# A nanobody on the strands and tail of MOCS2A

The surface of MOCS2A from Neoheterodontei that this nanobody covers is a patch of strands, bordered by an acidic loop, the start of a helix and the protein's C-terminal tail. The structures and binding changes described here are computational predictions, not measurements.

Target sequence: MGELVKITVLFFAKSRELVGNKSSELEVKSDVRPTDLLQSIISKHNSLQILSGSLLLSINEDYVDINSEEIVSLKSGDTVAVIPPISGG

Starting nanobody: EVQLQASGGGLVQAGGSLRLSCAASRSIDDLESMGWYRQAPGKQRELVASIWDGDYKIYPDSVKGRFAISRDNAENTVYLQMNSLKPEDTAVYYCNTMDDDDEQFWGQGTQVTVSS

Predicted starting complex, target first:
């Protein structure tokens, strides 16, 4: 458990369309599992629920394994991007 | 529809560098993303680097600090600068784009082989 920090969430492609904005601000616990972070984002932006099993994250340009059980540490001012899945290939 | 032409692969010794190029058949100004992926024999294709609208770049840990993605909108081209290459980087490298309708297009692969 950590203190609340204020992050900027970026949305791209289908995620941006569903949310209706390129970005939003969110307060989250500073120490979270990636899945909990994603769920917090979906809770604020419920339209993303239809993609919930396929969304990916990056934190400050670092690709994040959503299935990792390792706690990530966030600071106020961090950027989290919601990345749509790559189809095909 | 976007056609992508990847080039710049080759054989290089470990520790060396290569620069891959991906030329698009249309303006890249309004594409949602462009990126590089790689696939080694018997493995799934994996992200190497992507650049998203607003110059937001993403790298996995395996290449961060060694590879850099960049774009030249005037030339409709995206580059992957690969430094400090390791034998583990040996793969076919593909470029990919997602357009403003979220449709995805892939280029032909270019082989990168890193010898020890």
């Amino acid at each position: 458990m950590g203190e609340l920090v204020k992050i900027t969430v970026l949305f791209f492609a289908k995620s941006r369309e569903l949310v209706g904005n390129k970005s939003s601000e969110l307060e989250v616990k500073s120490d979270v599992r990636p899945t909990d972070l994603l769920q917090s984002i979906i809770s604020k932006h419920n339209s993303l629920q239809i993609l919930s099993g396929s969304l990916l994250l990056s934190i400050n340009e670092d690709y994040v394994d959503i299935n990792s059980e390792e706690i990530v540490s966030l600071k106020s001012g961090d950027t989290v991007a919601v990345i749509p899945p790559i189809s095909g290939g | 529809e976007v056609q992508l032409q990847a080039s710049g692969g080759g054989l290089v010794q470990a520790g060396g560098s290569l620069r891959l190029s991906c030329a698009a058949s249309r303006s890249i100004d309004d594409l949602e993303s462009m990126g590089w992926y790689r696939q080694a024999p018997g493995k799934q294709r994996e992200l190497v680097a992507s650049i998203w609208d607003g110059d937001y770049k993403i790298y996995p840990d395996s290449v961060k600090g060694r590879f850099a993605i960049s774009r030249d909108n005037a030339e409709n081209t995206v580059y992957l600068q690969m430094n400090s290459l390791k034998p583990e980087d040996t793969a076919v490298y593909y470029c990919n784009t997602m357009d403003d309708d979220d449709e995805q297009f892939w280029g032909q692969g270019t082989q990168v082989t890193v010898s020890s």

Residues are numbered sequentially along each chain, not by an antibody scheme. Every replacement is in the binder, and each variant is built from, and compared with, the best design so far.

## CDR2 and its surroundings

The first variant is Y56E+K57R. In the binder's CDR2, Y56 lies against target L10, F12, E61 and A81 and hydrogen-bonds to target S58 and the E61 backbone, while K57 only grazes E61. The pair underperforms badly in silico and is dropped. No reliable bound arrangement emerges. Glutamate probably suits this largely nonpolar patch poorly, especially beside an acidic loop, although the two replacements cannot be separated.

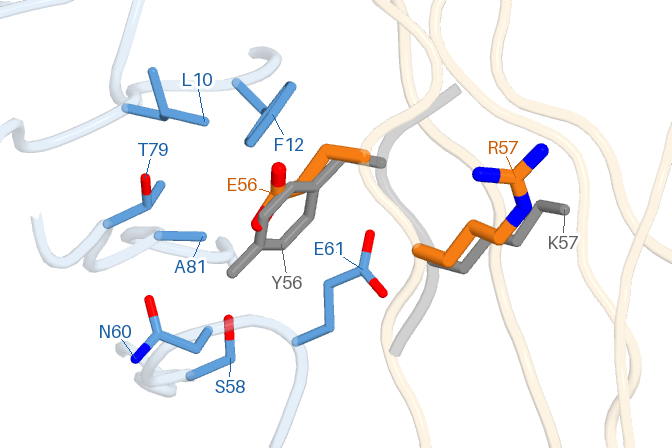
Y56E+K57R near target L10, F12, S58, E61 and A81, with old side chains in gray, new ones in orange and target residues in blue. Only one of the repeated predictions is pictured each time, with dashes for its possible hydrogen bonds; the text goes by what most predictions agree on, which may be fewer bonds.

D53Y replaces a CDR2 aspartate that brushes target F12 and K22. It comes out ahead in the prediction and becomes the best design so far. The tyrosine makes only glancing contact with F12, so the contacts do not explain the gain.

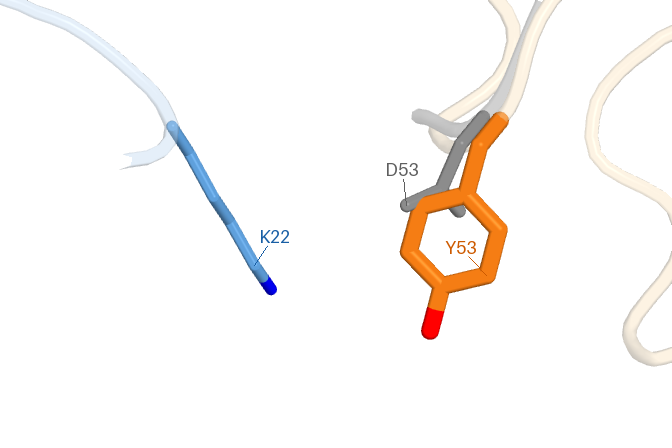
D53Y, shown with target K22.

Y53D+D55S+D100S restores that aspartate and changes two others, in CDR2 and CDR3, that have no lasting contact with the target. The variant is predicted to bind more weakly, and Y53 stays. D53 now rests on target F12 and forms a salt bridge with R16, S55 remains free, and S100 grazes target E17. Binder D102 gains contact with target K14, but binder E32 loses its hydrogen bond to the target A13 backbone. The result fits the earlier preference for tyrosine over aspartate, though the serines may contribute.

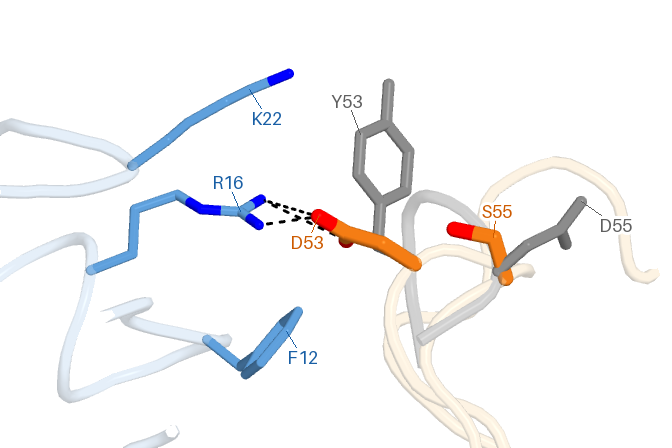
Y53D+D55S, shown with target F12, R16 and K22.

Y53Q+Y56R removes both the tyrosine that skims target F12 and the one seated on L10, F12 and A81. It falls far behind in the prediction and is set aside. The model cannot place the binder with confidence. Loss of the ring at position 56 is the likelier cause, since it makes much more contact.

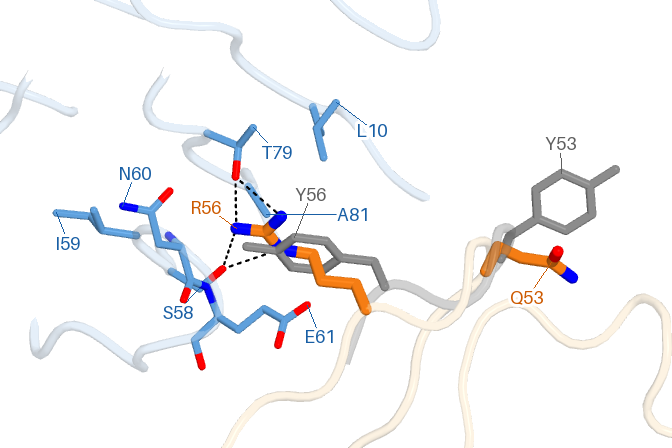
Y56R+Y53Q near target L10, S58, E61 and A81.

K57M+Q104H pairs the lysine at the edge of target E61 with a CDR3 glutamine. Q104 lies along target I86 and S87, hydrogen-bonding to S87 and to the backbone of P85 and S87. This variant underperforms in silico and is not kept. M57 still just reaches E61, whereas H104 retains only the packing on I86. The lost hydrogen bonds to the tail offer a plausible explanation.

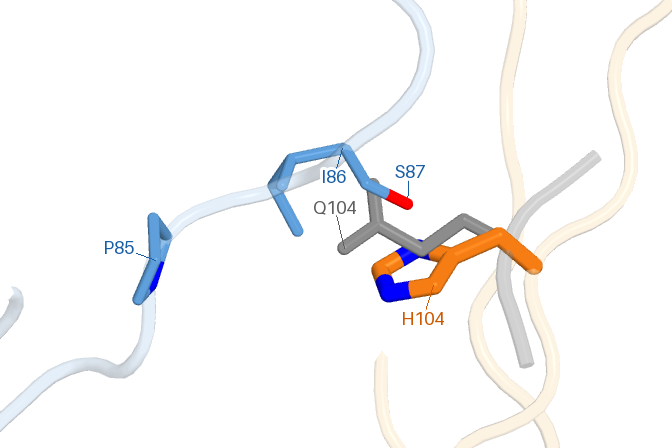
Q104H beside target P85, I86 and S87.

Y56R+I58V changes the tyrosine on the strand patch together with an isoleucine nestled against target S58, Y63 and I83. Predicted binding is much weaker, and neither replacement is retained. Again no dependable complex is found. Every variant so far with a charged residue at position 56 has ended this way, which suggests a poor match to the surface, although each carries a second change.

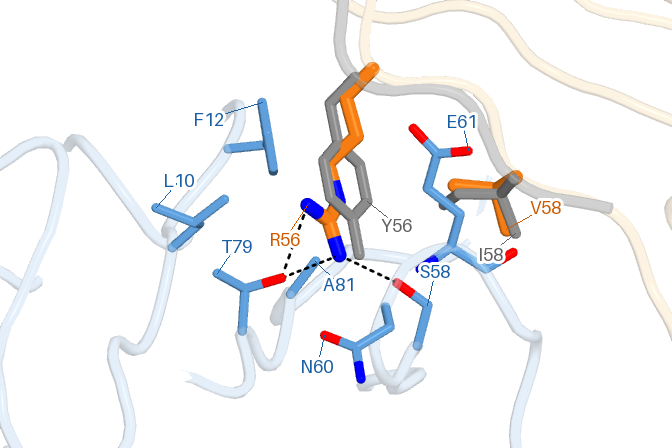
Y56R+I58V near target L10, F12, S58, E61 and A81.

Y53G+Y56H+Y59R replaces three CDR2 tyrosines. Y53 skims target F12, Y56 covers the strand patch, and Y59 pairs its backbone with those of target E61 and Y63. The combination outperforms the best design so far in silico and takes its place. G53 stays marginal, while H56 keeps a ring on L10, F12 and A81 without the tyrosine's hydrogen bonds. R59 preserves the backbone pairing and forms a salt bridge with target D62, which binder K64 gives up. A retained ring and a well-placed positive charge may both help, but no single replacement can be credited.

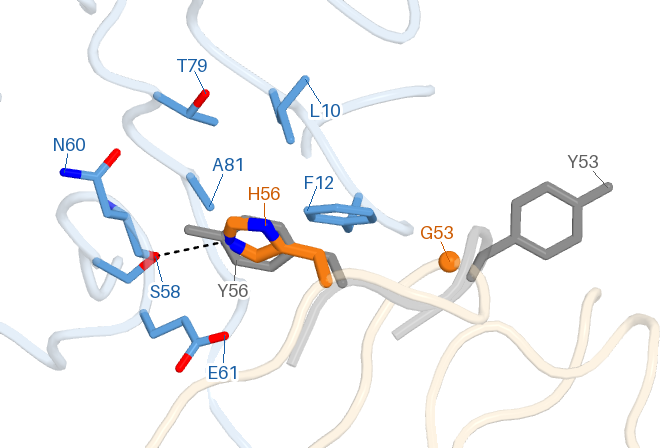
Y56H+Y53G near target L10, F12, S58, E61 and A81.

H56M alone exchanges the ring on target L10, F12 and A81 for a flexible, nonpolar chain. It is predicted to bind far more weakly, so histidine stays. Methionine touches F12, E61 and A81 but misses L10, and the salt bridge to target D62 passes from binder R59 back to K64. Hydrophobicity alone seems insufficient here. A flat ring may both fit the patch and hold the neighboring residues in position.

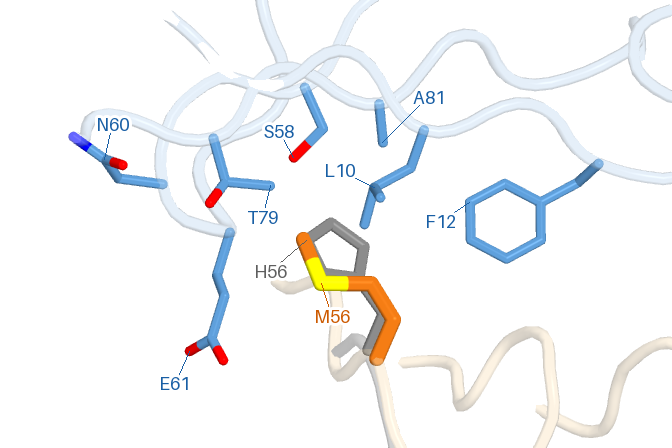
H56M near target L10, F12, S58, E61 and A81.

## The acidic loop and the tail

W52N+I58L+R59I alters three well-engaged CDR2 residues. W52 spans target F12, I83, P84 and I86, I58 meets target S58, Y63 and I83, and R59 holds the acidic loop. The variant comes out far behind in the prediction and is discarded. Its bound position is too uncertain to assign contacts. Removing a broad aromatic surface and a positive charge together could account for this, but the share of each replacement is unknown.

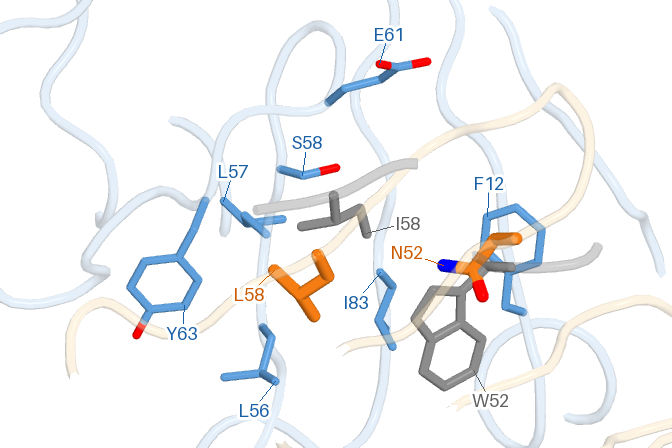
I58L+W52N near target F12, S58, Y63 and I83.

R59K keeps the positive charge of the arginine that packs against target D62 and forms a salt bridge with it. In silico it underperforms by a wide margin, and arginine is retained. Lysine preserves the backbone pairing with target E61 and Y63 but does not engage D62, which turns to binder K64. Charge alone appears not to be enough: arginine's longer reach and broad guanidinium group probably fit this carboxylate better.

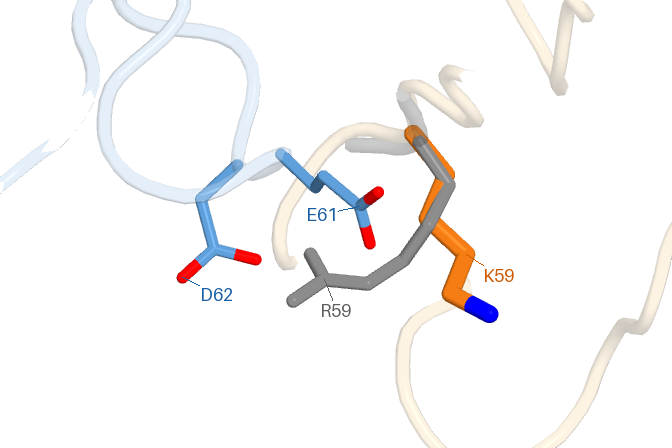
R59K beside target E61 and D62.

I58T+N96R changes the isoleucine on target S58, Y63 and I83, and a CDR3 asparagine that hardly reaches target I86. Much weaker binding is predicted, and the pair is dropped. R96 does pack against I86, but T58 keeps only Y63. Binder M98 also loses target P84, and binder W106 loses I86. The smaller, polar threonine may underfill its site, while the long arginine may disturb its neighbors along the tail.

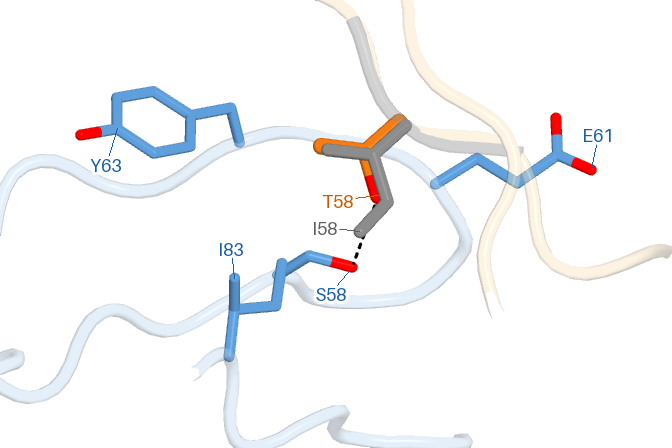
I58T near target S58, E61, Y63 and I83.

N96H+Q104N changes the same asparagine, along with the glutamine that lies on target I86 and S87 and hydrogen-bonds to S87 and its backbone. This variant is predicted to bind more tightly and becomes the best design so far. H96 packs on I86, while the shorter N104 leaves I86 and the backbone bond but keeps its packing and other hydrogen bond with S87. The two may divide the tail between them more comfortably, though neither is tested alone.

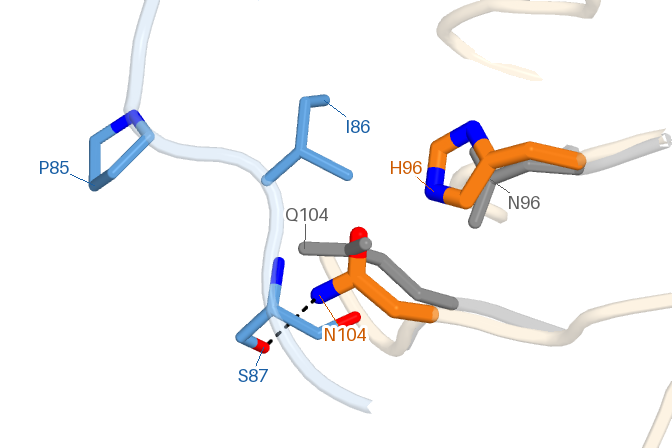
Q104N+N96H beside target P85, I86 and S87.

## The helix edge and the acidic loop

E32R+I58V+R59Y changes the isoleucine on the strands, the arginine paired with target D62, and a CDR1 glutamate. E32 rests on target A13, hydrogen-bonds to its backbone and forms a salt bridge with R16. The variant trails far behind in the prediction and is not carried forward. R32 stays on A13 but loses the hydrogen bond and pairs with target E17 instead, while binder D102 loses its hold on target A13 and K14. V58 no longer reaches target I83, and Y59 leans on E61, leaving D62 to binder K64. The new salt bridges apparently cannot offset these scattered losses.

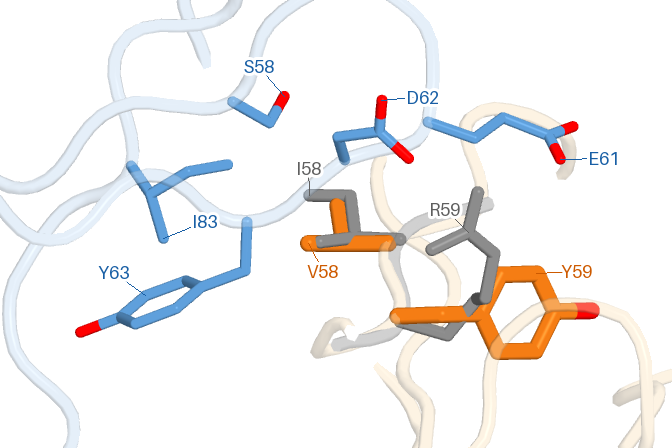
I58V+R59Y near target S58, E61, D62, Y63 and I83.

K57V+R59V+D102E replaces the lysine grazing target N60 and E61, the arginine at D62, and a CDR3 aspartate. D102 touches target A13 and hydrogen-bonds to the K14 backbone, close to the like charge of E17. The set underperforms heavily in silico and is dropped. E102 keeps these contacts and adds packing on K14, and V57 remains peripheral. V59 loses both the salt bridge and the backbone bond to target Y63, making it the likeliest source of the decline.

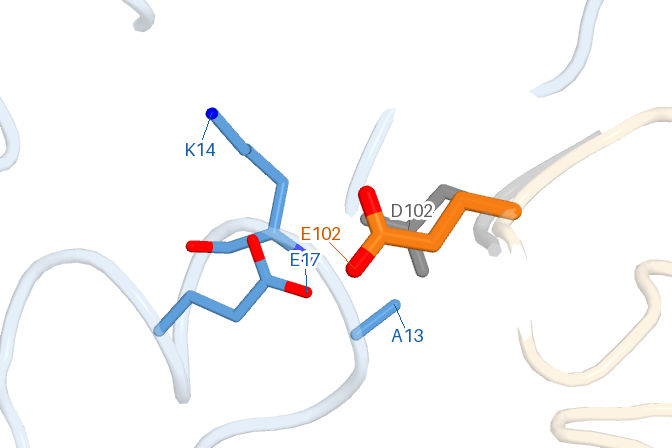
D102E beside target A13, K14 and E17.

R59Y+H96M returns the arginine at target D62 to the starting tyrosine and replaces the histidine on target I86. Binding is predicted to be much weaker, so both residues stay as they were. M96 still covers I86, although binder N104 loses its packing on target S87. Y59 keeps the backbone pairing, but D62 again passes to binder K64. This resembles R59K, though the methionine may add to the loss.

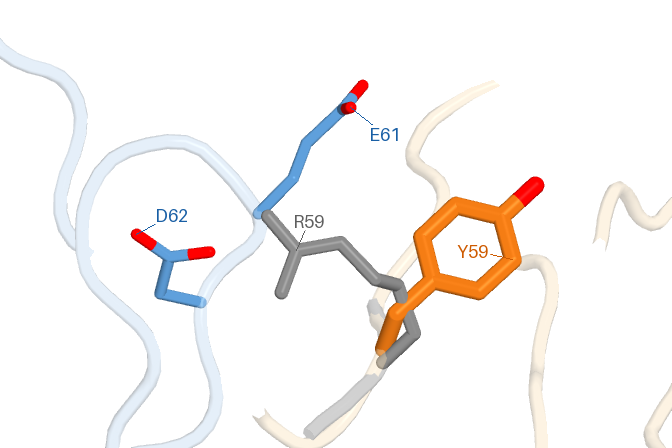
R59Y beside target E61 and D62.

E32L puts a nonpolar side chain in place of the glutamate bound to target A13 and R16. The prediction puts it far behind, and glutamate is kept. Leucine packs on target F12 instead, giving up the hydrogen bond and salt bridge. Across the interface, binder L47 and R59 lose their contacts with target Y63. This suggests that E32 helps set the orientation of the whole nanobody.

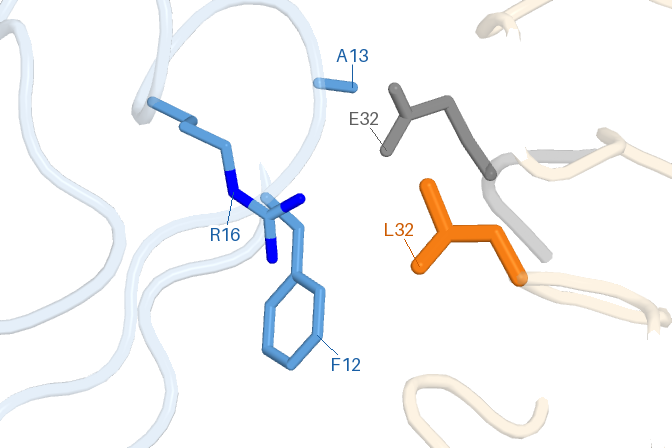
E32L near target F12, A13 and R16.

R59H substitutes a shorter, usually neutral ring for the arginine that holds target D62 and the adjoining backbone. It too underperforms greatly in silico and is not adopted. H59 keeps only the backbone bond to target E61, binder L47 loses target Y63, and binder K64 takes over D62. As with lysine, a salt bridge from K64 seems a poor substitute for one from R59.

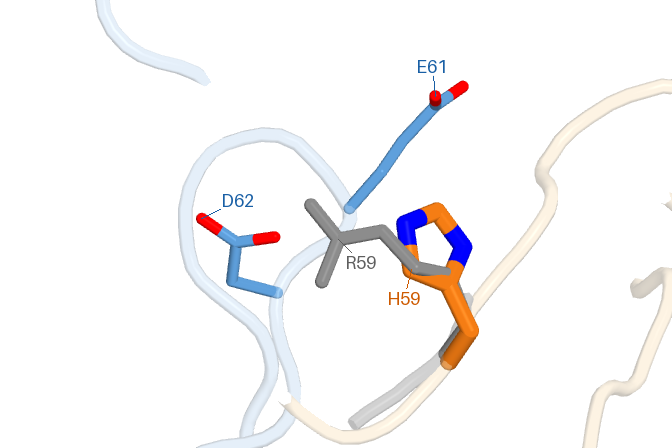
R59H beside target E61 and D62.

## The whole interface

The best design overall is the one reached with N96H+Q104N. It carries D53G+Y56H+Y59R+N96H+Q104N relative to the start, is predicted to bind far more tightly, and has a confidently modelled interface.

Final nanobody: EVQLQASGGGLVQAGGSLRLSCAASRSIDDLESMGWYRQAPGKQRELVASIWGGDHKIRPDSVKGRFAISRDNAENTVYLQMNSLKPEDTAVYYCHTMDDDDENFWGQGTQVTVSS

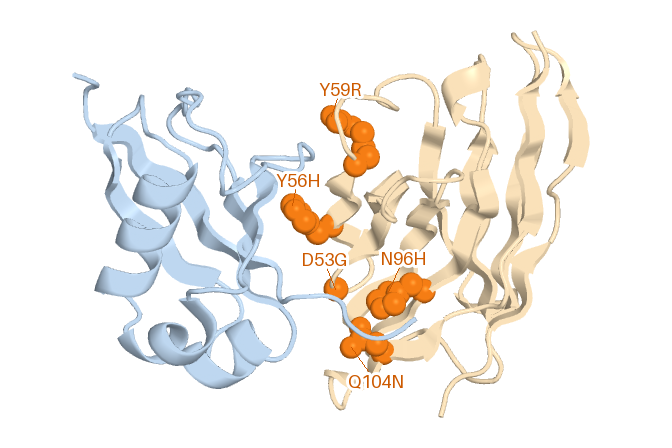
The final complex, with the target in pale blue, the binder in pale orange and side chains that differ from the start as orange spheres.

On the strands, the predictions favor a ring at binder position 56, histidine in the best design, over target L10, F12 and A81. Binder W52 and I58 complete this cover around target I83, though neither is varied alone. On either side, the clearest preferences are for binder R59, reaching target D62 while pairing with the loop backbone, and binder E32, engaging target A13 and R16.

Along the tail, the favored combination is binder H96 on target I86 with N104 hydrogen-bonded to S87. The unchanged binder residues M98, W106 and R45 add contacts from target P84 to G89. Binder position 53 needs no large side chain.

The predictions argue against charged or flexible chains at binder position 56, leucine at 32, and exchanging R59 even for lysine. Variants with a smaller side chain at binder position 58 also fare poorly, always alongside other changes. A new contact is no assurance of better predicted binding when it comes at the expense of these anchors.